# Side-chain changes in a nanobody against a Sphingomonas transglutaminase-like protein

The target, a transglutaminase-like superfamily protein from an unclassified Sphingomonas, possibly a single domain: MRRATTALTMGPLRQALVIEAAASLLAARLRLRLQPFGRIMAGLGRFVPPTPVDAPLPVDLVRRRRIAQVRWAIEVAAPLMPFRAVCLQRSLAGRAMLARRGIDAILHFGGTVNAGAPDGEHAWLTADGIGVAGYPIDPATVEIGRIVPPGWP

The starting nanobody (VHH): DVQLVESGGGLVQAGGSLRVSCAASGRTLDIVAMGWFRQAPGKEREFVAAINVFFGVTYYADSVKGRFTISRDSAKNTVYLQMNSLKPEDTAVYYCAAKSGFFGLGELVAGRVDYWGQGTQVTVSS

The predicted pose of the binder on its target:
């Protein structure tokens, strides 16, 4: 409710970001319904085991602002969709938005390490070590793999 | 579409071990989770164990935890259930199950299944 009101009263730049996020969320939903999951994953990059990640490197303020704008736009747009935008859809949408801005992102996969827990799979997205989509993450979540962009070492 | 073929069922004495396997064929790129359910005579089908076929994350029913181990051969699209310390209560038809979609493991555990195998009988004599 508040996010919908904010989207309708903001300036043209922020409205454009929310519209882009909504279109990206819809595109992600359609891909997941129309394509085999394995093909979608293969097209995103290289699947690798998780590595320890140090503190984010210093980045210029423009790049950091663009990452924050994508995060904000996804957060505002997702509740407005006529479908429930789950963590994977939000992460795929954020990745597409960042790619259009020349910003590489890492798609993470994880689950809760609890032998009794039936639901625990989660996806989230980072860029430059900054959380973009799929947050908050359950503290019990353990990352089990990630997709890095094709050009990364 | 996807076909699941179980093998390895049979008769075993209480305290013994048995390994069942399930081979998936067809459009397996969609499959995210595979697992096992069982149905004893006169009872409802119940969840036993499941695995995410990409990342190897596993989940077990409490009744089999510590005795059963689910594993996967990624090269063969095959999932195994190693059943140790078998009890007469484990006697059932064991069904291979598979689920598509990113959250397939959690959905499979919740009983939402896209593909079933034919089942294989496991009998544990006392």
């Amino acid at each position: 409710m508040r996010r919908a009101t904010t989207a309708l009263t903001m300036g043209p730049l922020r409205q454009a970001l929310v519209i882009e996020a909504a279109a990206s969320l819809l595109a992600a939903r359609l891909r997941l319904r129309l394509q085999p999951f394995g093909r979608i994953m293969a097209g995103l990059g290289r699947f690798v085991p998780p590595t320890p990640v140090d503190a984010p490197l210093p980045v210029d303020l423009v790049r950091r602002r663009r990452i924050a704008q994508v995060r904000w736009a996804i957060e505002v747009a997702a509740p407005l969709m006529p479908f429930r935008a789950v963590c994977l859809q939000r992460s795929l949408a954020g990745r597409a938005m960042l790619a259009r801005r020349g910003i590489d992102a890492i798609l993470h996969f994880g689950g809760t390490v609890n032998a009794g827990a039936p639901d625990g799979e989660h996806a989230w997205l980072t860029a430059d070590g900054i959380g973009v989509a799929g947050y908050p993450i359950d503290p019990a979540t353990v990352e089990i793999g990630r997709i890095v962009p094709p050009g990364w070492p | 579409d996807v076909q699941l073929v179980e093998s390895g069922g049979g008769l075993v004495q209480a305290g013994g071990s048995l390994r069942v396997s399930c081979a998936a064929s067809g459009r397996t790129l969609d499959i995210v989770a595979m697992g096992w359910f069982r149905q004893a005579p006169g009872k409802e089908r119940e969840f036993v164990a499941a695995i995410n076929v990409f990342f190897g994350v596993t989940y077990y029913a409490d009744s089999v935890k510590g005795r059963f181990t689910i594993s996967r051969d990624s090269a063969k699209n095959t999932v195994y259930l190693q059943m140790n310390s078998l009890k007469p209560e484990d006697t059932a038809v064991y069904y291979c199950a598979a689920k598509s979609g990113f959250f397939g493991l959690g959905e499979l555990v919740a009983g939402r299944v896209d593909y079933w195998g034919q089942g294989t009988q496991v009998t544990v004599s006392s």

The site spanned helices, strands and loops of the target, with hydrophobic residues such as F37, M41, F47 and I144 and charged ones such as R84, R90, D119 and E121. Numbering is sequential along each chain rather than by an antibody scheme.

All structures and binding effects were computed, not measured. Each design was made from, and compared with, the best one so far, called the template. The first template was the starting nanobody, which could not be placed reliably on the target.

Design 1. Variant L29D/D30S, in CDR1, behaved in the predictions as a binder equivalent to the template. Neither had a dependable pose, so moving the negative charge along the loop revealed little about these positions. Both changes were dropped.

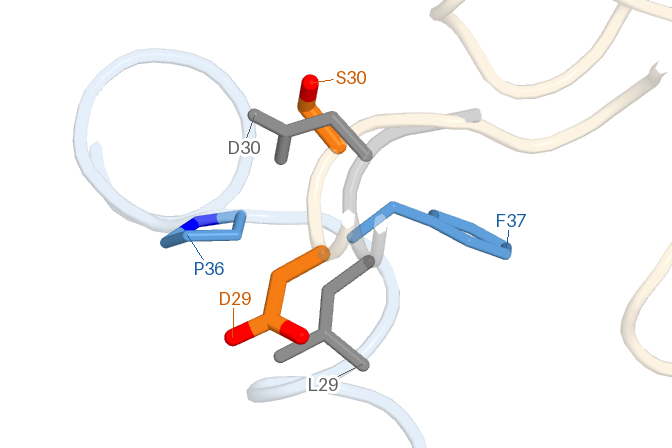
L29D and D30S with target P36 and F37; close-ups show old side chains in gray, new ones in orange and target residues in blue. Dashes in these pictures mark polar contacts in a single prediction; only those that persist from model to model count as bonds in the text.

Design 2. For L105D, in CDR3, predicted binding was sharply up. The nanobody now settled into a pose, yet D105 made no consistent contact with the target, so the contacts did not explain the gain. Replacing a hydrophobic side chain with a small charged one may have favored a different loop shape. This design became the template.

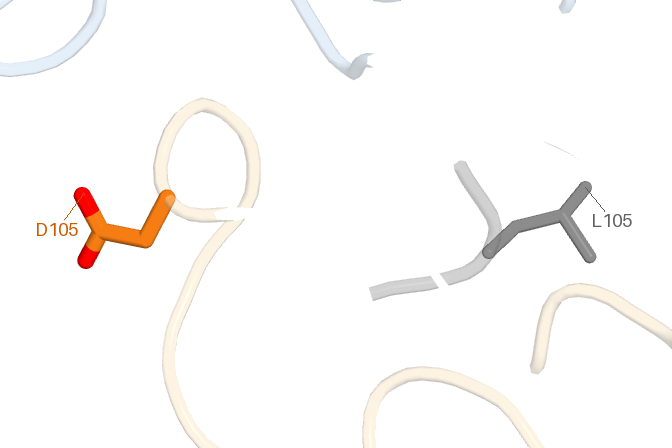
L105D, with the old binder laid onto the new pose and no target residue near enough to draw.

Design 3. The predicted effect of F54I, in CDR2, was a decrease in binding. F54 had rested against target F37, G38, M41 and F47, whereas isoleucine reached only the phenylalanines. A side chain branched close to the backbone probably fitted this hydrophobic patch less well. F54 stayed.

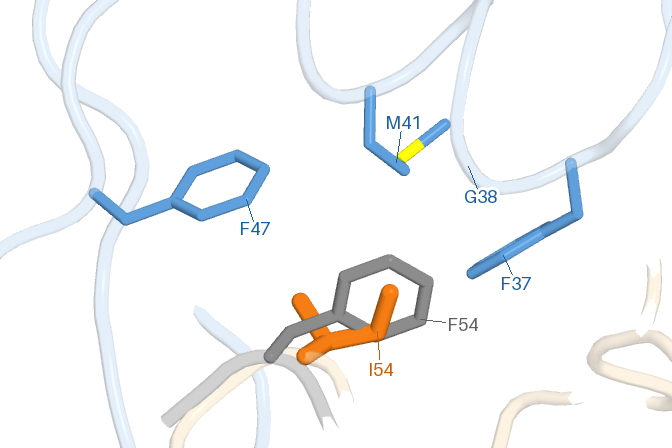
F54I with target F37, G38, M41 and F47.

Design 4. Variant V32Y/F103L behaved as an improved binder in the model. In CDR1, Y32 kept valine's contact with target F37 and extended to target E121. In CDR3, L103 gave up the packing of F103 against target F109 and E121. Tyrosine's longer reach plausibly helped, although neither change was tested alone. Both entered the template.

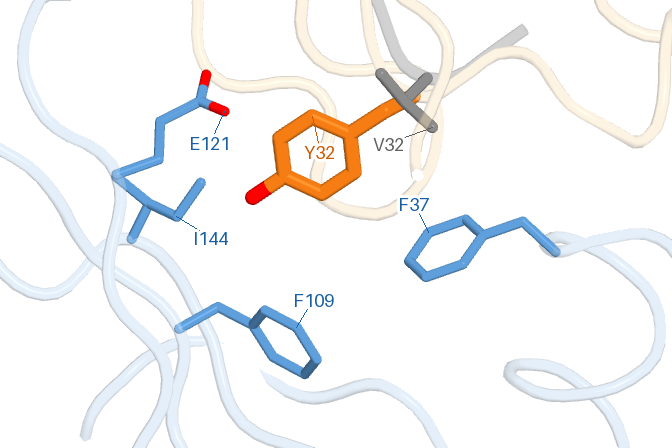
V32Y with target F37, F109, E121 and I144.

Design 5. For R27Y with G104Y, computed binding was down. Y27 in CDR1 met target P36, where arginine had made no lasting contact. In CDR3, G104 had grazed target R33, but Y104 found no steady partner. Losing glycine's flexibility may have outweighed the new packing. Neither change was kept.

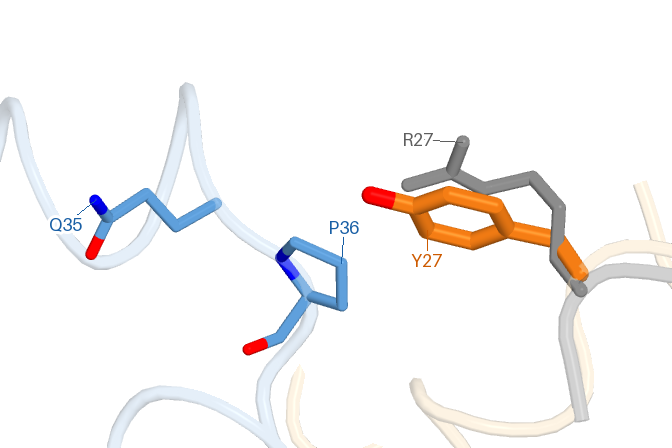
R27Y with target Q35 and P36.

Design 6. The predicted effect of F54L on binding was essentially none. Leucine held target F37, M41 and F47, although contact with target G38 lapsed, as did that between binder A110 and target D119. Unlike isoleucine, it still reached M41, suggesting that shape mattered more than aromaticity. The template stood.

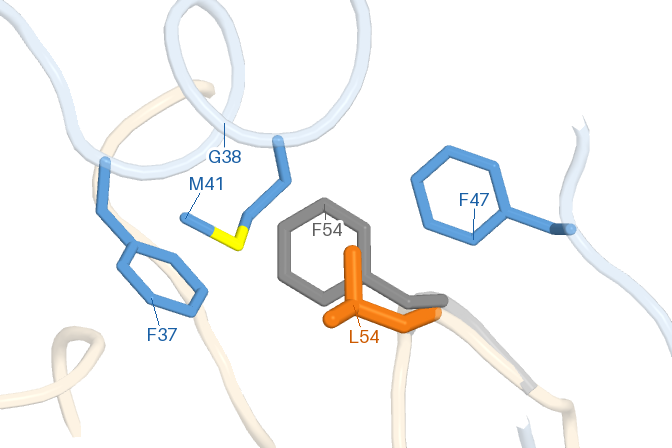
F54L with target F37, G38, M41 and F47.

Design 7. Variant F55Y/L108F was predicted to be a severely compromised binder. F55 in CDR2 had nestled among target F47, F109, I144, G145 and R146; tyrosine retained only F47 and I144, perhaps because its hydroxyl was hard to bury. In CDR3, residue 108 traded packing on target E121 for packing and a backbone hydrogen bond with target P118. The pose shifted, breaking the salt bridge from binder K99 to target E121 and bringing binder E107 near the like-charged target D119. Both changes were discarded.

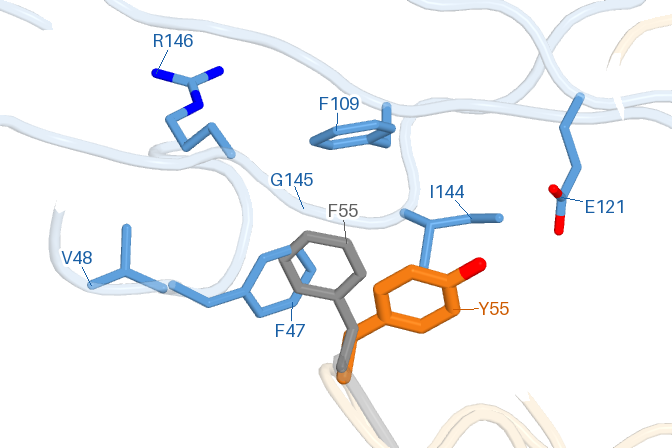
F55Y with target F47, V48, F109, E121, I144, G145 and R146.

Design 8. For F55I with L108N, predicted binding was steeply down. I55 touched only target F47, and N108 merely brushed target V86 and E121. Binder D105 also lost a backbone hydrogen bond to target Q89. Together with design 7, this suggested that the pocket suited a plain phenyl ring, though position 108 changed both times. The template was retained.

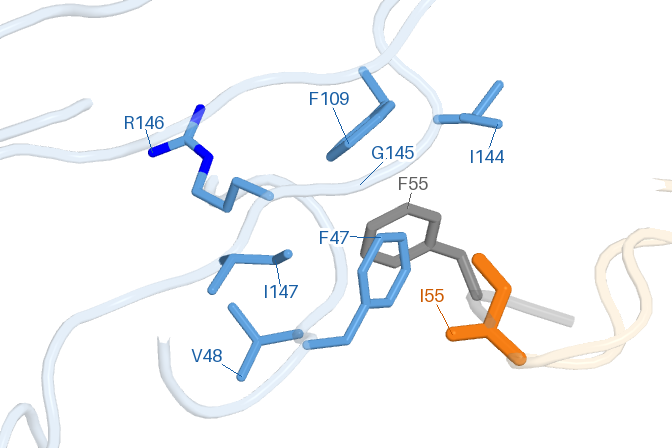
F55I with target F47, V48, F109, I144, G145, R146 and I147.

Design 9. The computed effect of Y59W with E107R was no appreciable difference in binding. In CDR2, W59 kept target P118 and exchanged target V113 for I144. In CDR3, residue 107 left target V86 to form a salt bridge with target D119. The pose moved and binder K99 lost its bridge to target E121, so gains and losses may have canceled. Neither change was adopted.

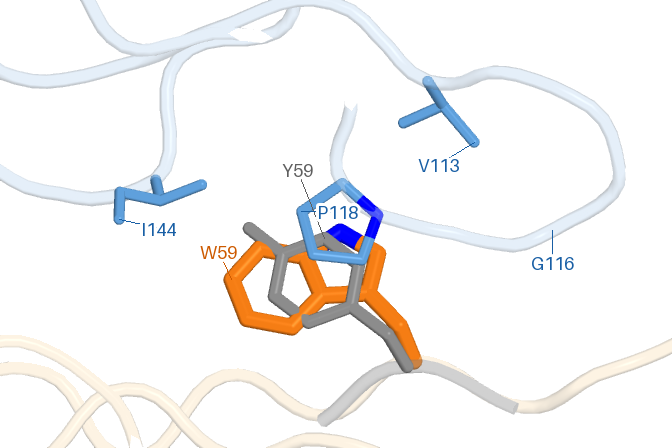
Y59W with target V113, G116, P118 and I144.

Design 10. Variant D105Y behaved as a far weaker binder in the predictions. D105 had hydrogen-bonded through its backbone to target Q89; with tyrosine, no reliable pose remained. Tyrosine has the same backbone, so the likelier cause was added bulk or lost charge, echoing the original leucine. D105 stayed.

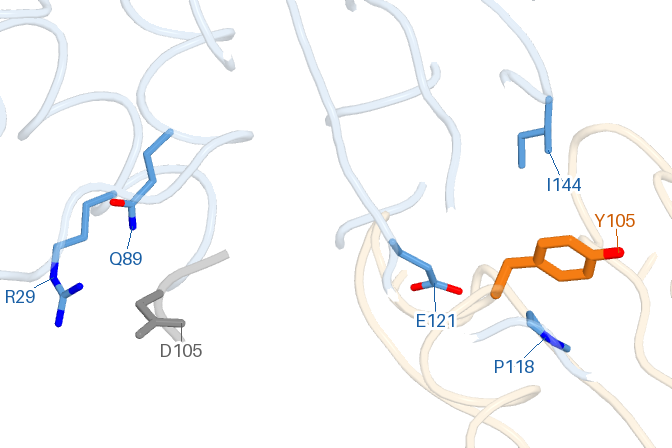
D105Y laid onto the earlier design's pose, with target R29, Q89, P118, E121 and I144.

Design 11. For F54W with G104S, modeled binding was far down. Tryptophan kept target F37, M41 and F47 but not G38, while S104 lost glycine's light touch on target R33. Leucine had made the same contacts at 54 without penalty, so these did not explain the drop. The larger ring or a stiffer CDR3 could have been responsible. Both changes were dropped.

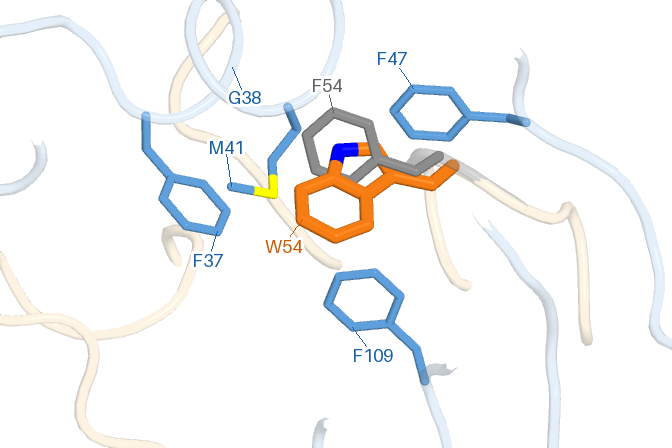
F54W with target F37, G38, M41, F47 and F109.

Design 12. The predicted effect of K99Y with G104Q, both in CDR3, was a large decrease in binding. Neutral Y99 could not replace lysine's salt bridge to target E121. Q104 gained packing on target V86, but binder F102, D105 and A110 lost contacts with target L32, Q89 and D119, respectively. The missing charge and the missing glycine were both plausible causes. The template was unchanged.

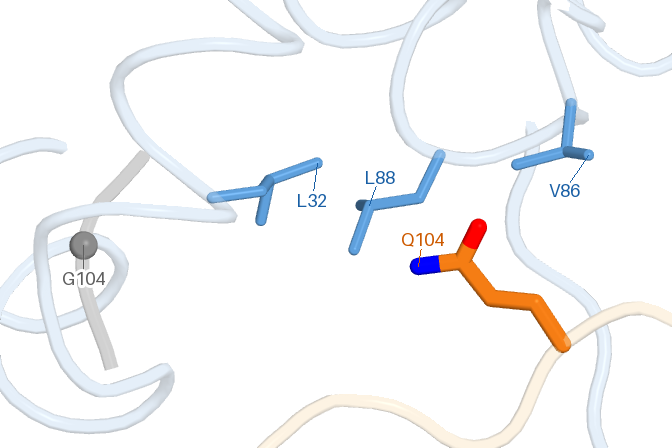
G104Q with target L32, V86 and L88, the old binder laid onto the new pose.

Design 13. Variant K99R/L108P, in CDR3, was predicted to be an improved binder. Arginine preserved the salt bridge to target E121. Proline gave up leucine's packing on that residue and only skimmed target D119 and G120. The pose shifted: binder D105 left target Q89, and binder F102 moved from target L32 onto F109, E121 and H122. Proline may have braced the loop in this arrangement, but its share could not be separated from arginine's. Both changes joined the template.

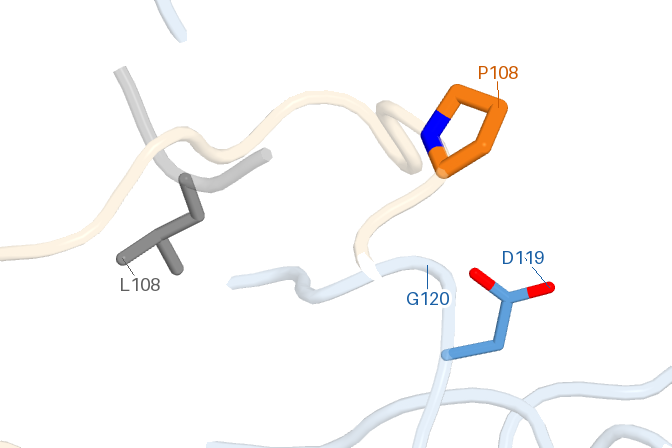
L108P with target D119 and G120, the old binder laid onto the new pose.

Design 14. For D30M, in CDR1, predicted binding was sharply down. The aspartate had hydrogen-bonded to the backbone of target F37, whereas methionine made no stable contact. Binder N52 also lost target I144, and binder V109 lost its hydrogen bond to target D119. The carboxylate had apparently helped anchor the wider interface, a role that design 1, lacking a pose, could not reveal. D30 stayed.

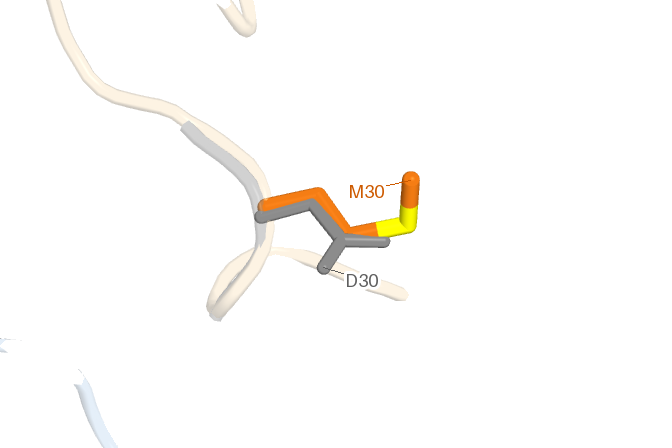
D30M, with the old binder laid onto the new pose and no target residue near enough to draw.

Design 15. The predicted effect of F54L, now on the newer template, was again negligible. Leucine kept target F37, M41 and F47 and exchanged G38 for F109, while binder F102 gained target C87. It seemed an adequate hydrophobic substitute without an advantage, and F54 remained.

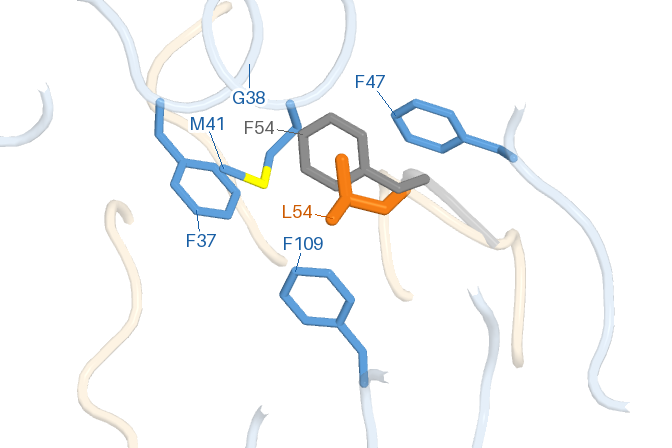
F54L with target F37, G38, M41, F47 and F109.

Design 16. Variant D105L/G106A, in CDR3, behaved as a greatly compromised binder in the model. In this template, D105 formed salt bridges with target R84 and R90, packed against target V86 and C87, and hydrogen-bonded to the C87 backbone. Residues 105 and 106 also made backbone hydrogen bonds with target E121. The variant had no trustworthy pose. Leucine could not pair with the arginines, and alanine may have strained the loop. Both changes were rejected.

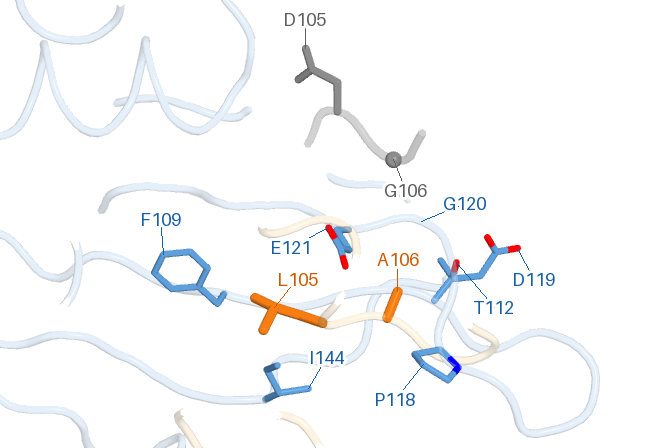
D105L and G106A laid onto the earlier design's pose, with target F109, T112, P118, D119, G120, E121 and I144.

Design 13 was the best overall, carrying V32Y, K99R, F103L, L105D and L108P. It had a confidently modeled interface and far better predicted binding than the start.

Its sequence: DVQLVESGGGLVQAGGSLRVSCAASGRTLDIYAMGWFRQAPGKEREFVAAINVFFGVTYYADSVKGRFTISRDSAKNTVYLQMNSLKPEDTAVYYCAARSGFLGDGEPVAGRVDYWGQGTQVTVSS

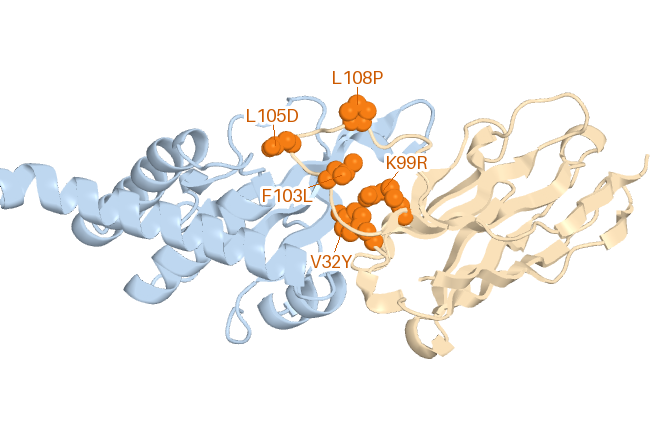
The final complex, with the target pale blue, the binder pale orange and side chains that differ from the start as orange spheres.

For this target, the predictions favored well-placed charges beside snug hydrophobic packing. The clearest preference was aspartate at binder position 105, facing target R84 and R90, with binder E107 also pairing with R84. Aspartate at 30 held the backbone of target F37, and a positive side chain at 99 met target E121. The backbones of binder G106, V109 and A110 secured target E121 and D119.

The hydrophobic surface around target F37, M41, F47, F109 and I144 was best served by phenylalanine or leucine at binder 54 and phenylalanine at 55 and 102. Binder Y32 spanned target F37 and E121, while binder F47, A50 and Y59 covered target P118. Y32, R99, L103 and P108 were favored only as parts of paired changes.

The predictions argued against leucine or tyrosine at 105, methionine at 30 and isoleucine at 54. Less certainly, because other changes accompanied them, they disfavored tryptophan at 54, tyrosine at 99 and replacements of F55, G104 or G106.